Interviewer: What is the target?

Designer: A four-helix bundle copper-binding protein from Gemmata obscuriglobus, possibly one domain of it.

Interviewer: And the site?

Designer: A mostly helical surface, where alanines, threonines and larger hydrophobic residues lie among charged ones.

Interviewer: The target sequence is: MGQPKGTRHDAAFESCAKACNDCEQVCTSCATHCADLLAQGQKDHQKTLATCRDCATTCAAAARIVAAKGPFADLICTACADACKRCGDACDQFKDDPMMKQCADECRRCEKVCRDMPARTGAKGK

Our starting 66-residue minibinder is: SMLSKEQEVAFDIIEEHGEKPFKSVEELRAYVRRNYPDLSESEVERVVSITSVVMRPIRAARKERQ

This is the structural model for those sequences.
């Protein structure tokens, strides 16, 4: 029998799934933070709240699908990267807020990991 | 990370139908009611919402690759 084909492949999936899990948790915290600010009367966070919730949801789905090595892991990673880019952009509107800065930084990191996943797994080929 | 019941159902649907998305939210809702009859109306709507949020960017990514 040949060498185990999936060992390095498995590590790439596991690393991306972890990045998505980490990002989901930070985006959930940031969404809660936005909701708290809206409840205090700060009106500008409604779009960012929605964006963080969508990003957190997409990251949660990506983490699960990537960990399972599902047949469309590359597509969910592209979707997650796009969601993370939008969430990072939304959080960057509030740079002086430490929670928003933390969320933007995490979104940028997760976006890069998700963008790189197809190349690292060979899913794109060529 | 601990998934809610609605997230678990939604992610199962996404895993099964990610390559062949539903034609409409109404088709997805009908599918959820038929295949998960124990869910309350609010649970069905949360499953539909979660599934839709994730499937929208998947559809965009698929279109970009065409």
């Amino acid at each position: 029998m040949g060498q185990p084909k999936g060992t390095r492949h498995d590590a790439a999936f596991e690393s991306c799934a972890k990045a998505c899990n980490d990002c989901e948790q930070v985006c959930t915290s940031c969404a809660t933070h936005c909701a708290d600010l809206l409840a205090q009367g700060q009106k500008d966070h409604q779009k960012t709240l929605a964006t963080c919730r969508d990003c957190a949801t997409t990251c949660a789905a990506a983490a699960r699908i990537v960990a399972a090595k599902g047949p469309f892991a590359d597509l969910i990673c592209t979707a997650c990267a796009d969601a993370c880019k939008r969430c990072g952009d939304a959080c960057d509107q509030f740079k002086d807020d430490p929670m928003m800065k933390q969320c933007a930084d995490e979104c940028r990191r997760c976006e890069k990991v998700c963008r790189d996943m197809p190349a690292r797994t060979g899913a794109k080929g060529k | 990370s601990m998934l809610s019941k609605e997230q678990e159902v939604a992610f199962d649907i996404i895993e099964e139908h990610g390559e062949k998305p539903f034609k409409s939210v109404e088709e997805l809702r009908a599918y959820v009611r038929r295949n998960y009859p124990d869910l309350s109306e609010s649970e069905v709507e949360r499953v539909v919402s979660i599934t839709s949020v994730v499937m929208r960017p998947i559809r965009a990514a698929r279109k970009e690759r065409q």

How do they meet?

Designer: The binder's first helix lies against target Ala60, Ala61, Arg64 and Phe72, while its third runs from target Asp54 across Leu75 to Asp82. All structures and outcomes here are model predictions, untested by experiment.

Interviewer: We begin with G18R/R65H. Binder Gly18 grazes target Phe72, while binder Arg65 contacts target Leu75, salt-bridges to Asp74 and hydrogen-bonds to Thr78. Do we lose affinity?

Designer: Yes, predicted affinity falls, and no reliable pose emerges. Histidine may be unable to replace arginine's reach and charge, but either mutation could be responsible.

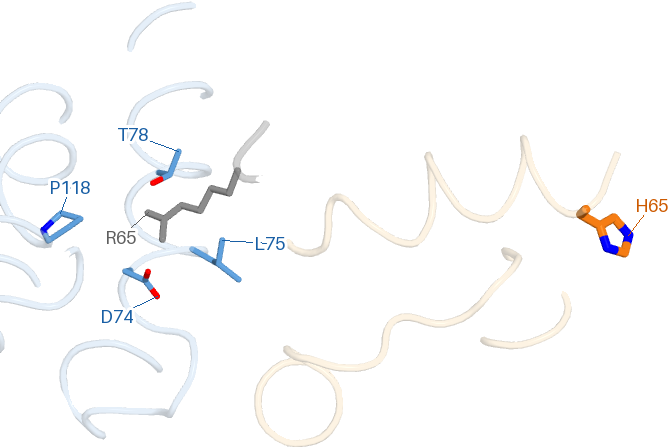
R65H overlaid on the earlier pose near target Asp74, Leu75 and Thr78, with the old side chain gray, the new orange and target residues blue. These views use one predicted model apiece and draw its polar contacts as dashes; a bond that most other predictions lack is treated as absent in the text.

Interviewer: Take E8D/P57V/A61L. Binder Glu8 brushes target Arg64, while binder Pro57 and Ala61 rest on target Ala79 and Thr78. Better, worse or tie?

Designer: Worse, by prediction, with an uncertain placement. Leucine might crowd target Thr78, though it isn't tested alone.

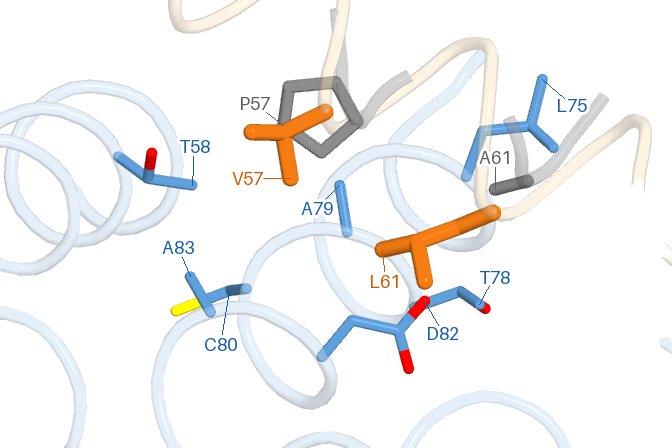
A61L and P57V overlaid on the earlier pose near target Thr78, Ala79 and Asp82.

Interviewer: Binder Ile58 sits against target Phe72 and Ile76. Does I58V weaken binding?

Designer: Yes, predicted binding weakens, and the pose becomes unreliable. In this design, losing one methyl group may loosen the hydrophobic contact.

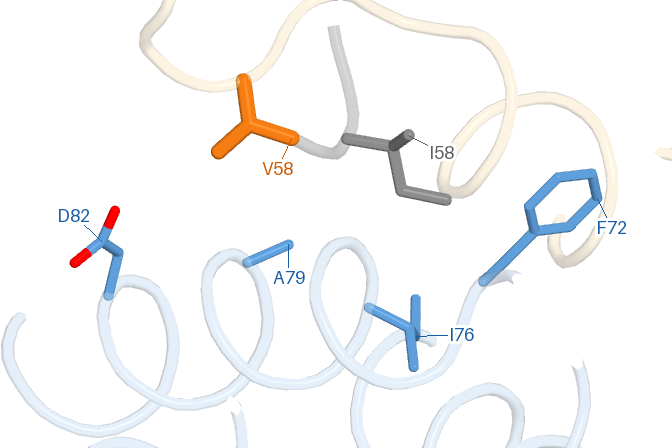
I58V beside target Phe72, Ile76 and Ala79.

Interviewer: How does S1A/E19R/V54S affect affinity? Binder Ser1 and Glu19 skim target Glu24 and Phe72, and binder Val54 covers target Thr57 and Ala61.

Designer: Computed affinity decreases, with no dependable pose. A polar serine plausibly covers that patch poorly, but the other mutations may contribute.

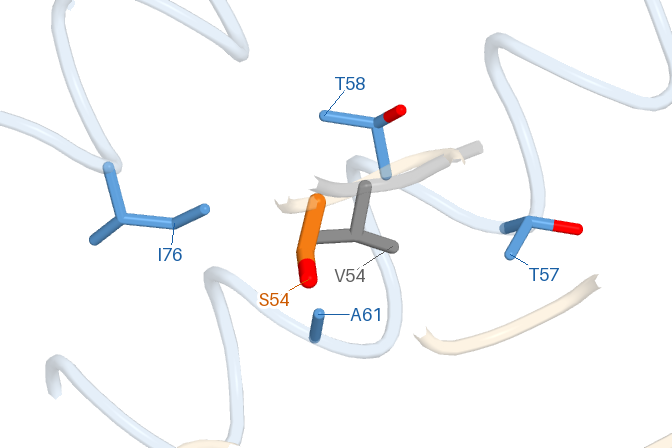
V54S overlaid on the earlier pose near target Thr57, Thr58 and Ala61.

Interviewer: Binder Arg62 leans on target Leu75. If we make R62T, do we lose affinity?

Designer: Yes, expected affinity falls, and the binder can't be placed confidently. Threonine is probably too short to replace arginine's hydrocarbon stem against that leucine.

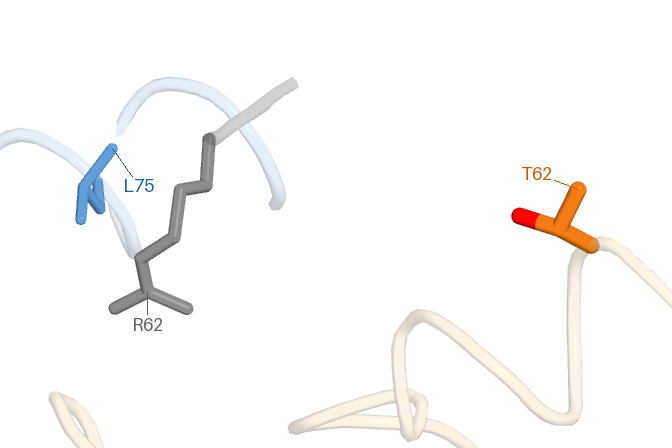
R62T overlaid on the earlier pose near target Leu75.

Interviewer: How would you tag E16L/G18I/I58V? Binder Glu16 has no lasting contact, Gly18 grazes target Phe72, and binder Ile58 meets target Phe72 and Ile76.

Designer: Predicted worse, without a trustworthy pose. I58V already hurts this design alone, so we learn little about its companions.

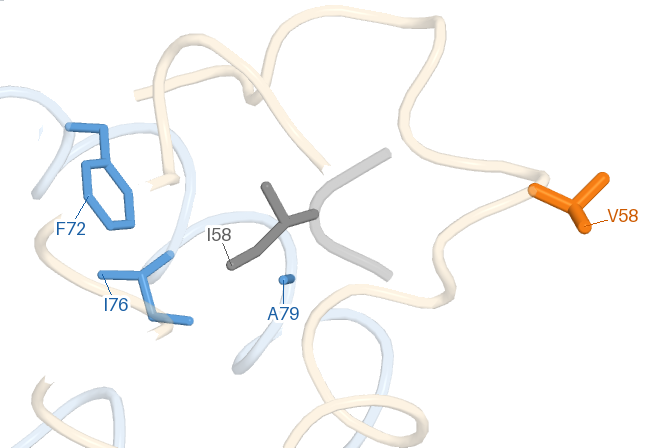
I58V overlaid on the earlier pose near target Phe72, Ile76 and Ala79.

Interviewer: Binder Glu15 forms a salt bridge with target Arg64. Does E15M weaken binding?

Designer: In the model, it does, leaving the pose unresolved. Neutral methionine cannot keep the charge pair, which may matter here. The starting sequence remains the best design so far.

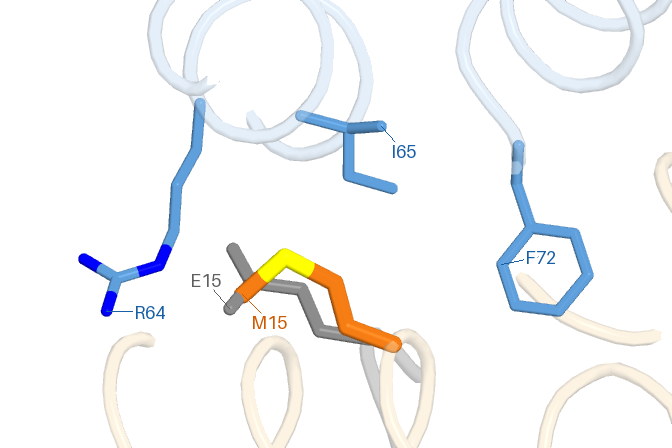
E15M beside target Arg64, Ile65 and Phe72.

Interviewer: Evaluate P57F/R62L. Binder Pro57 touches target Ala79, and binder Arg62 touches target Leu75.

Designer: Predicted affinity increases greatly, and we keep both mutations. Binder Phe57 spreads across target Ala79, Asp82 and Ala83. Binder Leu62 holds target Leu75, now joined by binder Ile58, although binder Arg65 loses its hydrogen bond. Small alanines probably leave room for the ring, leucine suits a hydrophobic partner, and removing proline may steady the helix. The credit can't be divided.

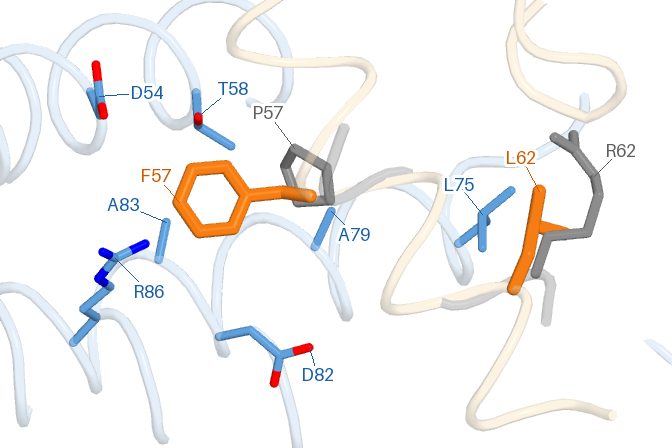
P57F and R62L beside target Leu75, Ala79, Asp82 and Ala83.

Interviewer: Now L3I/F11W/E64P. Binder Leu3 brushes target Arg64, binder Phe11 covers target Ala60, Ala61 and Arg64, and binder Glu64 sits near the like-charged target Asp82. Do we lose affinity?

Designer: Yes, modelled affinity falls sharply. Binder Ile3 and Trp11 keep the same partners, but Pro64 has no steady contact, and Arg65 lets go of target Asp74 and Leu75. Proline may disrupt the helix end, outweighing any relief from repulsion, though it isn't isolated.

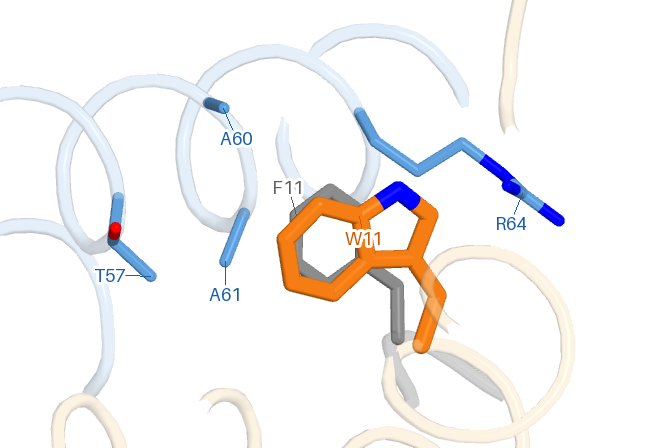
F11W beside target Ala60, Ala61 and Arg64.

Interviewer: Binder Ile50 skims target Thr57, binder Ala61 meets target Thr78, and binder Arg65 engages target Asp74 and Leu75. Is I50L/A61V/R65Y better, worse or a tie?

Designer: Much worse in the prediction, with no convincing pose. Tyrosine gives up the salt bridge and adds a bulky ring, but the cause remains open.

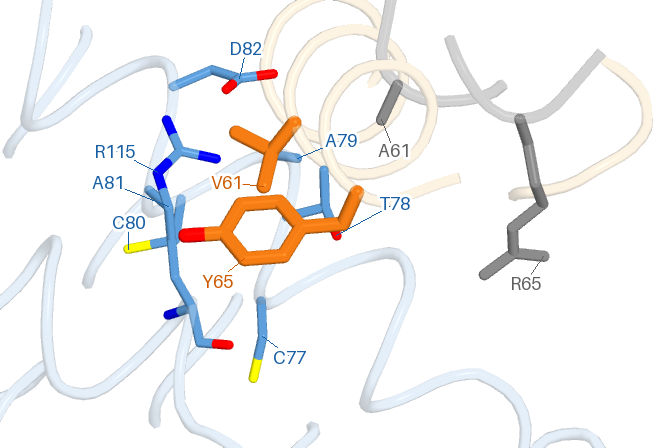
A61V and R65Y overlaid on the earlier pose near target Thr78, Ala79 and Asp82.

Interviewer: Does V54Y weaken binding? Binder Val54 lies on target Thr57 and Ala61.

Designer: Yes, predicted binding drops steeply, and no clear pose remains. Tyrosine probably doesn't fit between the helices. Together with the serine variant, this suggests a compact hydrophobic position.

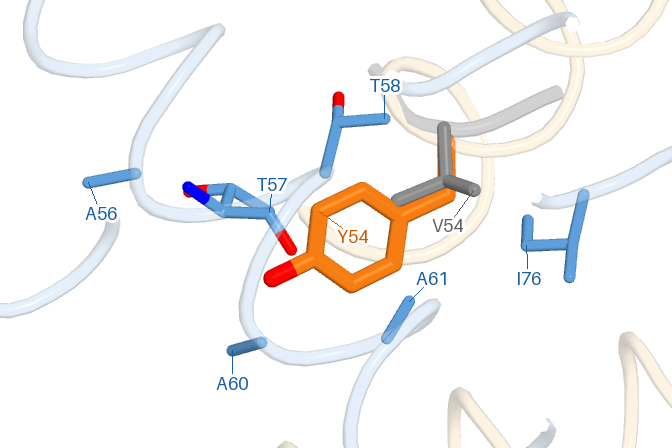
V54Y overlaid on the earlier pose near target Thr57, Thr58 and Ala61.

Interviewer: Binder Gly18, in a loop, only just reaches target Phe72 and Leu75. What does G18I do to affinity?

Designer: Computed affinity increases, making this the best design so far. Binder Ile18 settles against both residues, and Ile50 gains contact with target Thr57. The added side chain likely covers exposed hydrophobic surface.

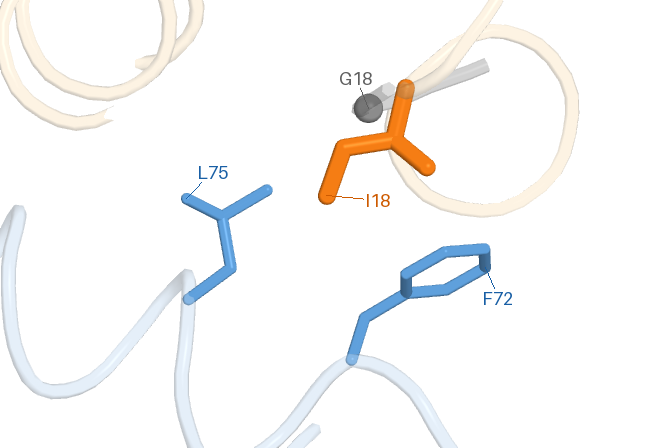
G18I beside target Phe72 and Leu75.

Interviewer: Consider I18G/R34K/I58V. Binder Ile18 contacts target Phe72 and Leu75, binder Arg34 has no steady partner, and binder Ile58 contacts target Leu75 and Ile76. Do we lose affinity?

Designer: No, we're predicted to gain it, and all three carry forward. Binder Val58 meets target Phe72 and Leu75, Gly18 grazes that phenylalanine, and Lys34 still has no partner. Binder Ile14, Val53 and Val54 pick up target Phe72, Thr57 and Thr58 respectively, while binder Glu15 loses its salt bridge and Ile50 its contact. Valine hurts the starting design, so perhaps it fits differently alongside binder Phe57 and Leu62, but no mutation can be credited separately.

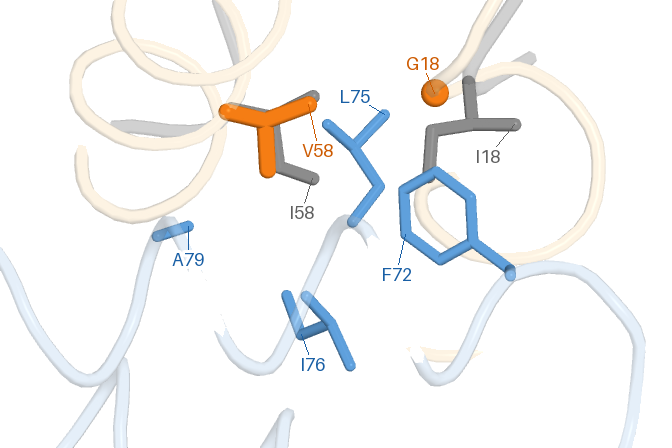
I58V and I18G beside target Phe72, Leu75 and Ile76.

Interviewer: Tag E15W/F57R/V58Y. Binder Glu15 now touches target Ile65, binder Phe57 spans target Ala79, Asp82, Ala83 and Arg86, and binder Val58 meets target Phe72 and Leu75.

Designer: Predicted far worse, with no credible placement. Arginine could be repelled by target Arg86, and either new ring could crowd the interface.

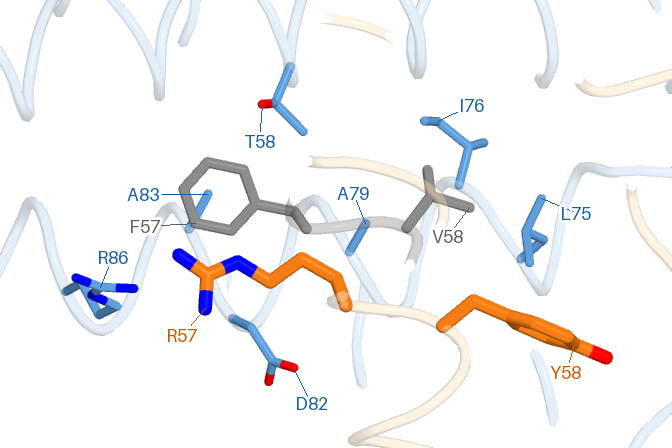
F57R and V58Y beside target Leu75, Ala79, Asp82 and Arg86.

Interviewer: Binder Ala61 rests on target Thr78 and Ala79, and binder Arg65 on target Leu75. Does A61V/R65N weaken binding?

Designer: No, predicted binding looks about the same, so the best design so far stands. Binder Val61 adds target Leu75, binder Ile14 adds target Ile65, and binder Asn65 makes no lasting contact. Gains and losses may cancel.

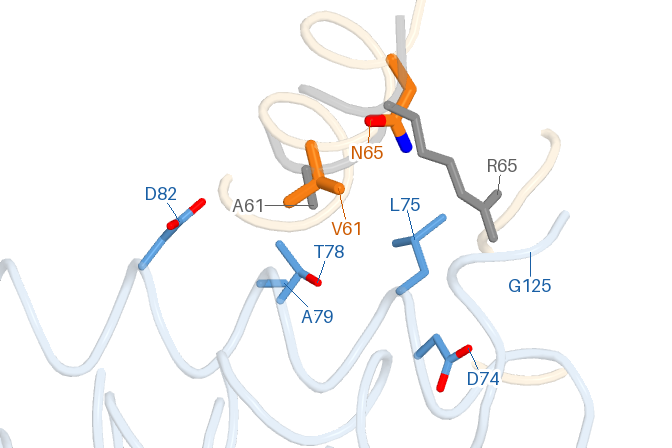
A61V and R65N beside target Leu75, Thr78 and Ala79.

Interviewer: Evaluate E8R/E15N/L62R. Binder Glu8 brushes target Arg64, while binder Glu15 and Leu62 touch target Ile65 and Leu75.

Designer: Expected affinity decreases. All three positions keep their partners, binder Ile14 gains target Ile65, and binder Val53 loses target Thr57. Those contacts explain little. Trading acids for a positive and a neutral residue near target Arg64 may hurt, as may surrendering the leucine.

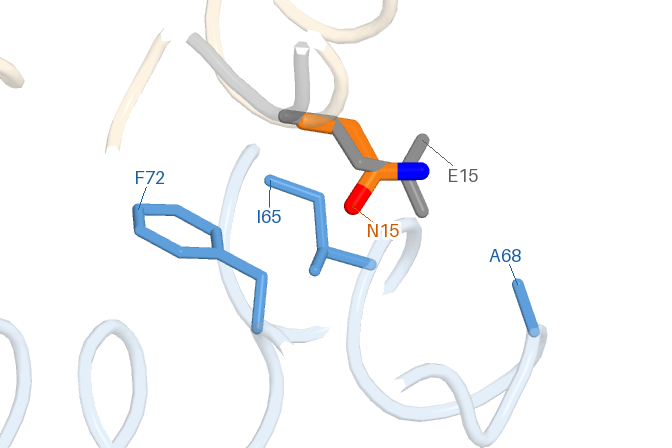
E15N beside target Ile65, Ala68 and Phe72.

Interviewer: Binder Val58 nestles against target Phe72 and Leu75. With V58A, do we lose affinity?

Designer: Yes, predicted affinity falls heavily. Alanine scarcely reaches those residues or target Ala79, and binder Val54 loses target Thr58. Binder Glu15 regains its salt bridge to target Arg64, but that apparently cannot offset a hydrophobic gap.

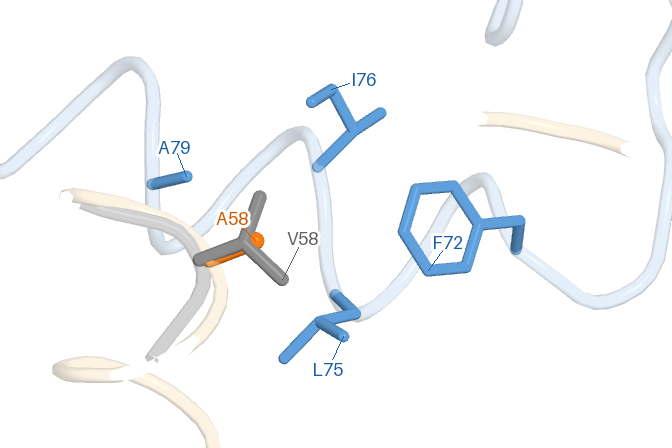
V58A beside target Phe72, Leu75 and Ala79.

Interviewer: Binder Glu19 lies against target Phe72. Is E19Y better, worse or a tie?

Designer: Worse, as modelled. Tyrosine reaches target Ile65, Phe72 and Leu75, and binder Glu15 recovers its salt bridge. However, binder Ile14, Glu15 and Val54 lose target Phe72, Ile65 and Thr58 respectively. The ring may displace useful packing.

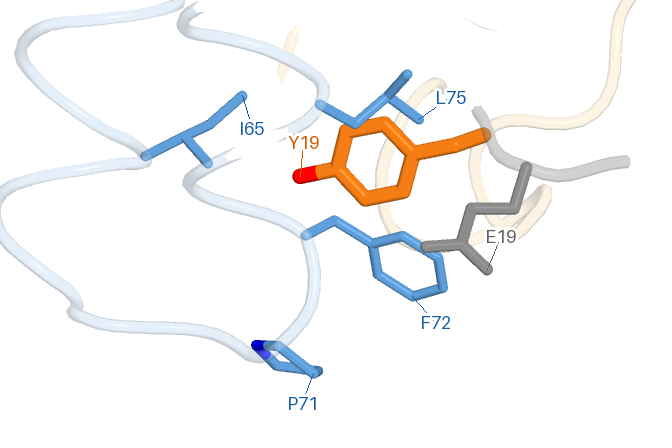
E19Y beside target Ile65, Phe72 and Leu75.

Interviewer: Binder Asp12 salt-bridges to target Arg64, and binder Ala61 sits on target Thr78 and Ala79. Does D12W/A61L weaken binding?

Designer: Yes, severely in the prediction, and the pose is uncertain. Tryptophan removes a charge pair and leucine may be too large; either could account for it.

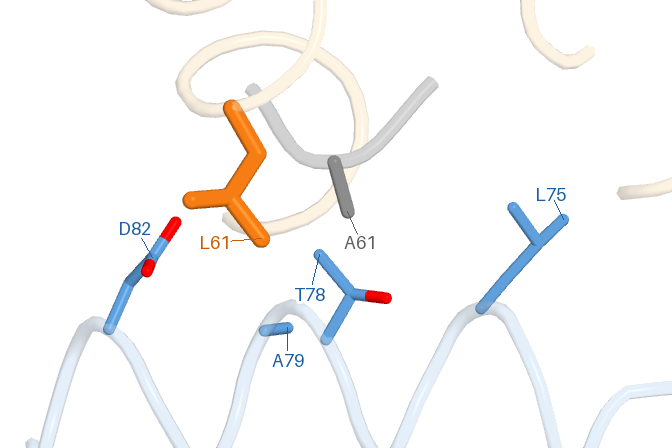
A61L beside target Leu75, Thr78 and Ala79.

Interviewer: Which design is best overall?

Designer: The one carrying R34K/P57F/I58V/R62L. It has a confidently modelled interface and is predicted to bind far better than the start.

Its sequence is: SMLSKEQEVAFDIIEEHGEKPFKSVEELRAYVRKNYPDLSESEVERVVSITSVVMRFVRAALKERQ

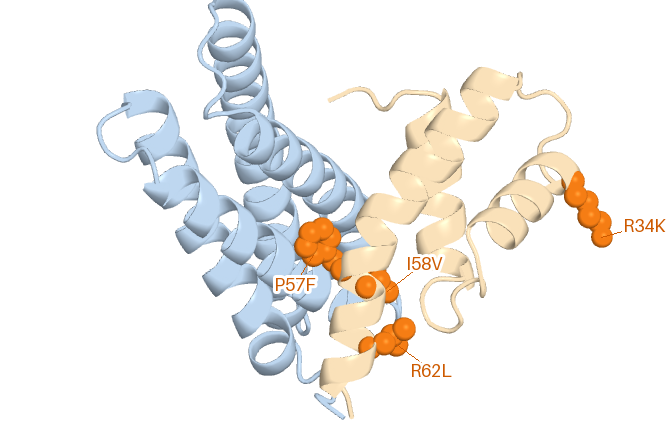
The final complex, with the target pale blue, the binder pale orange and side chains that differ from the start as orange spheres.

Interviewer: What does this target want from a binder?

Designer: The predictions favor closely fitted hydrophobic side chains on the binder's third helix. That means Phe57 over target Ala79 and Ala83, paired with Leu62 on target Leu75. It also means compact Val54 against target Thr57, Thr58 and Ala61, and alanine or perhaps valine at binder position 61. Binder position 58 needs a branched side chain by target Phe72 and Leu75, with valine or isoleucine preferred according to context.

Around target Arg64, the favored design keeps binder Phe11 for packing and Asp12 for a salt bridge. Binder Arg56 forms another with target Asp54, though no step probes it.

The predictions argue against tyrosine at binder positions 19 and 54, alanine at 58 and threonine at 62. From combined mutations, they also caution against leucine at 61, proline at 64 and removing the binder's acids near target Arg64.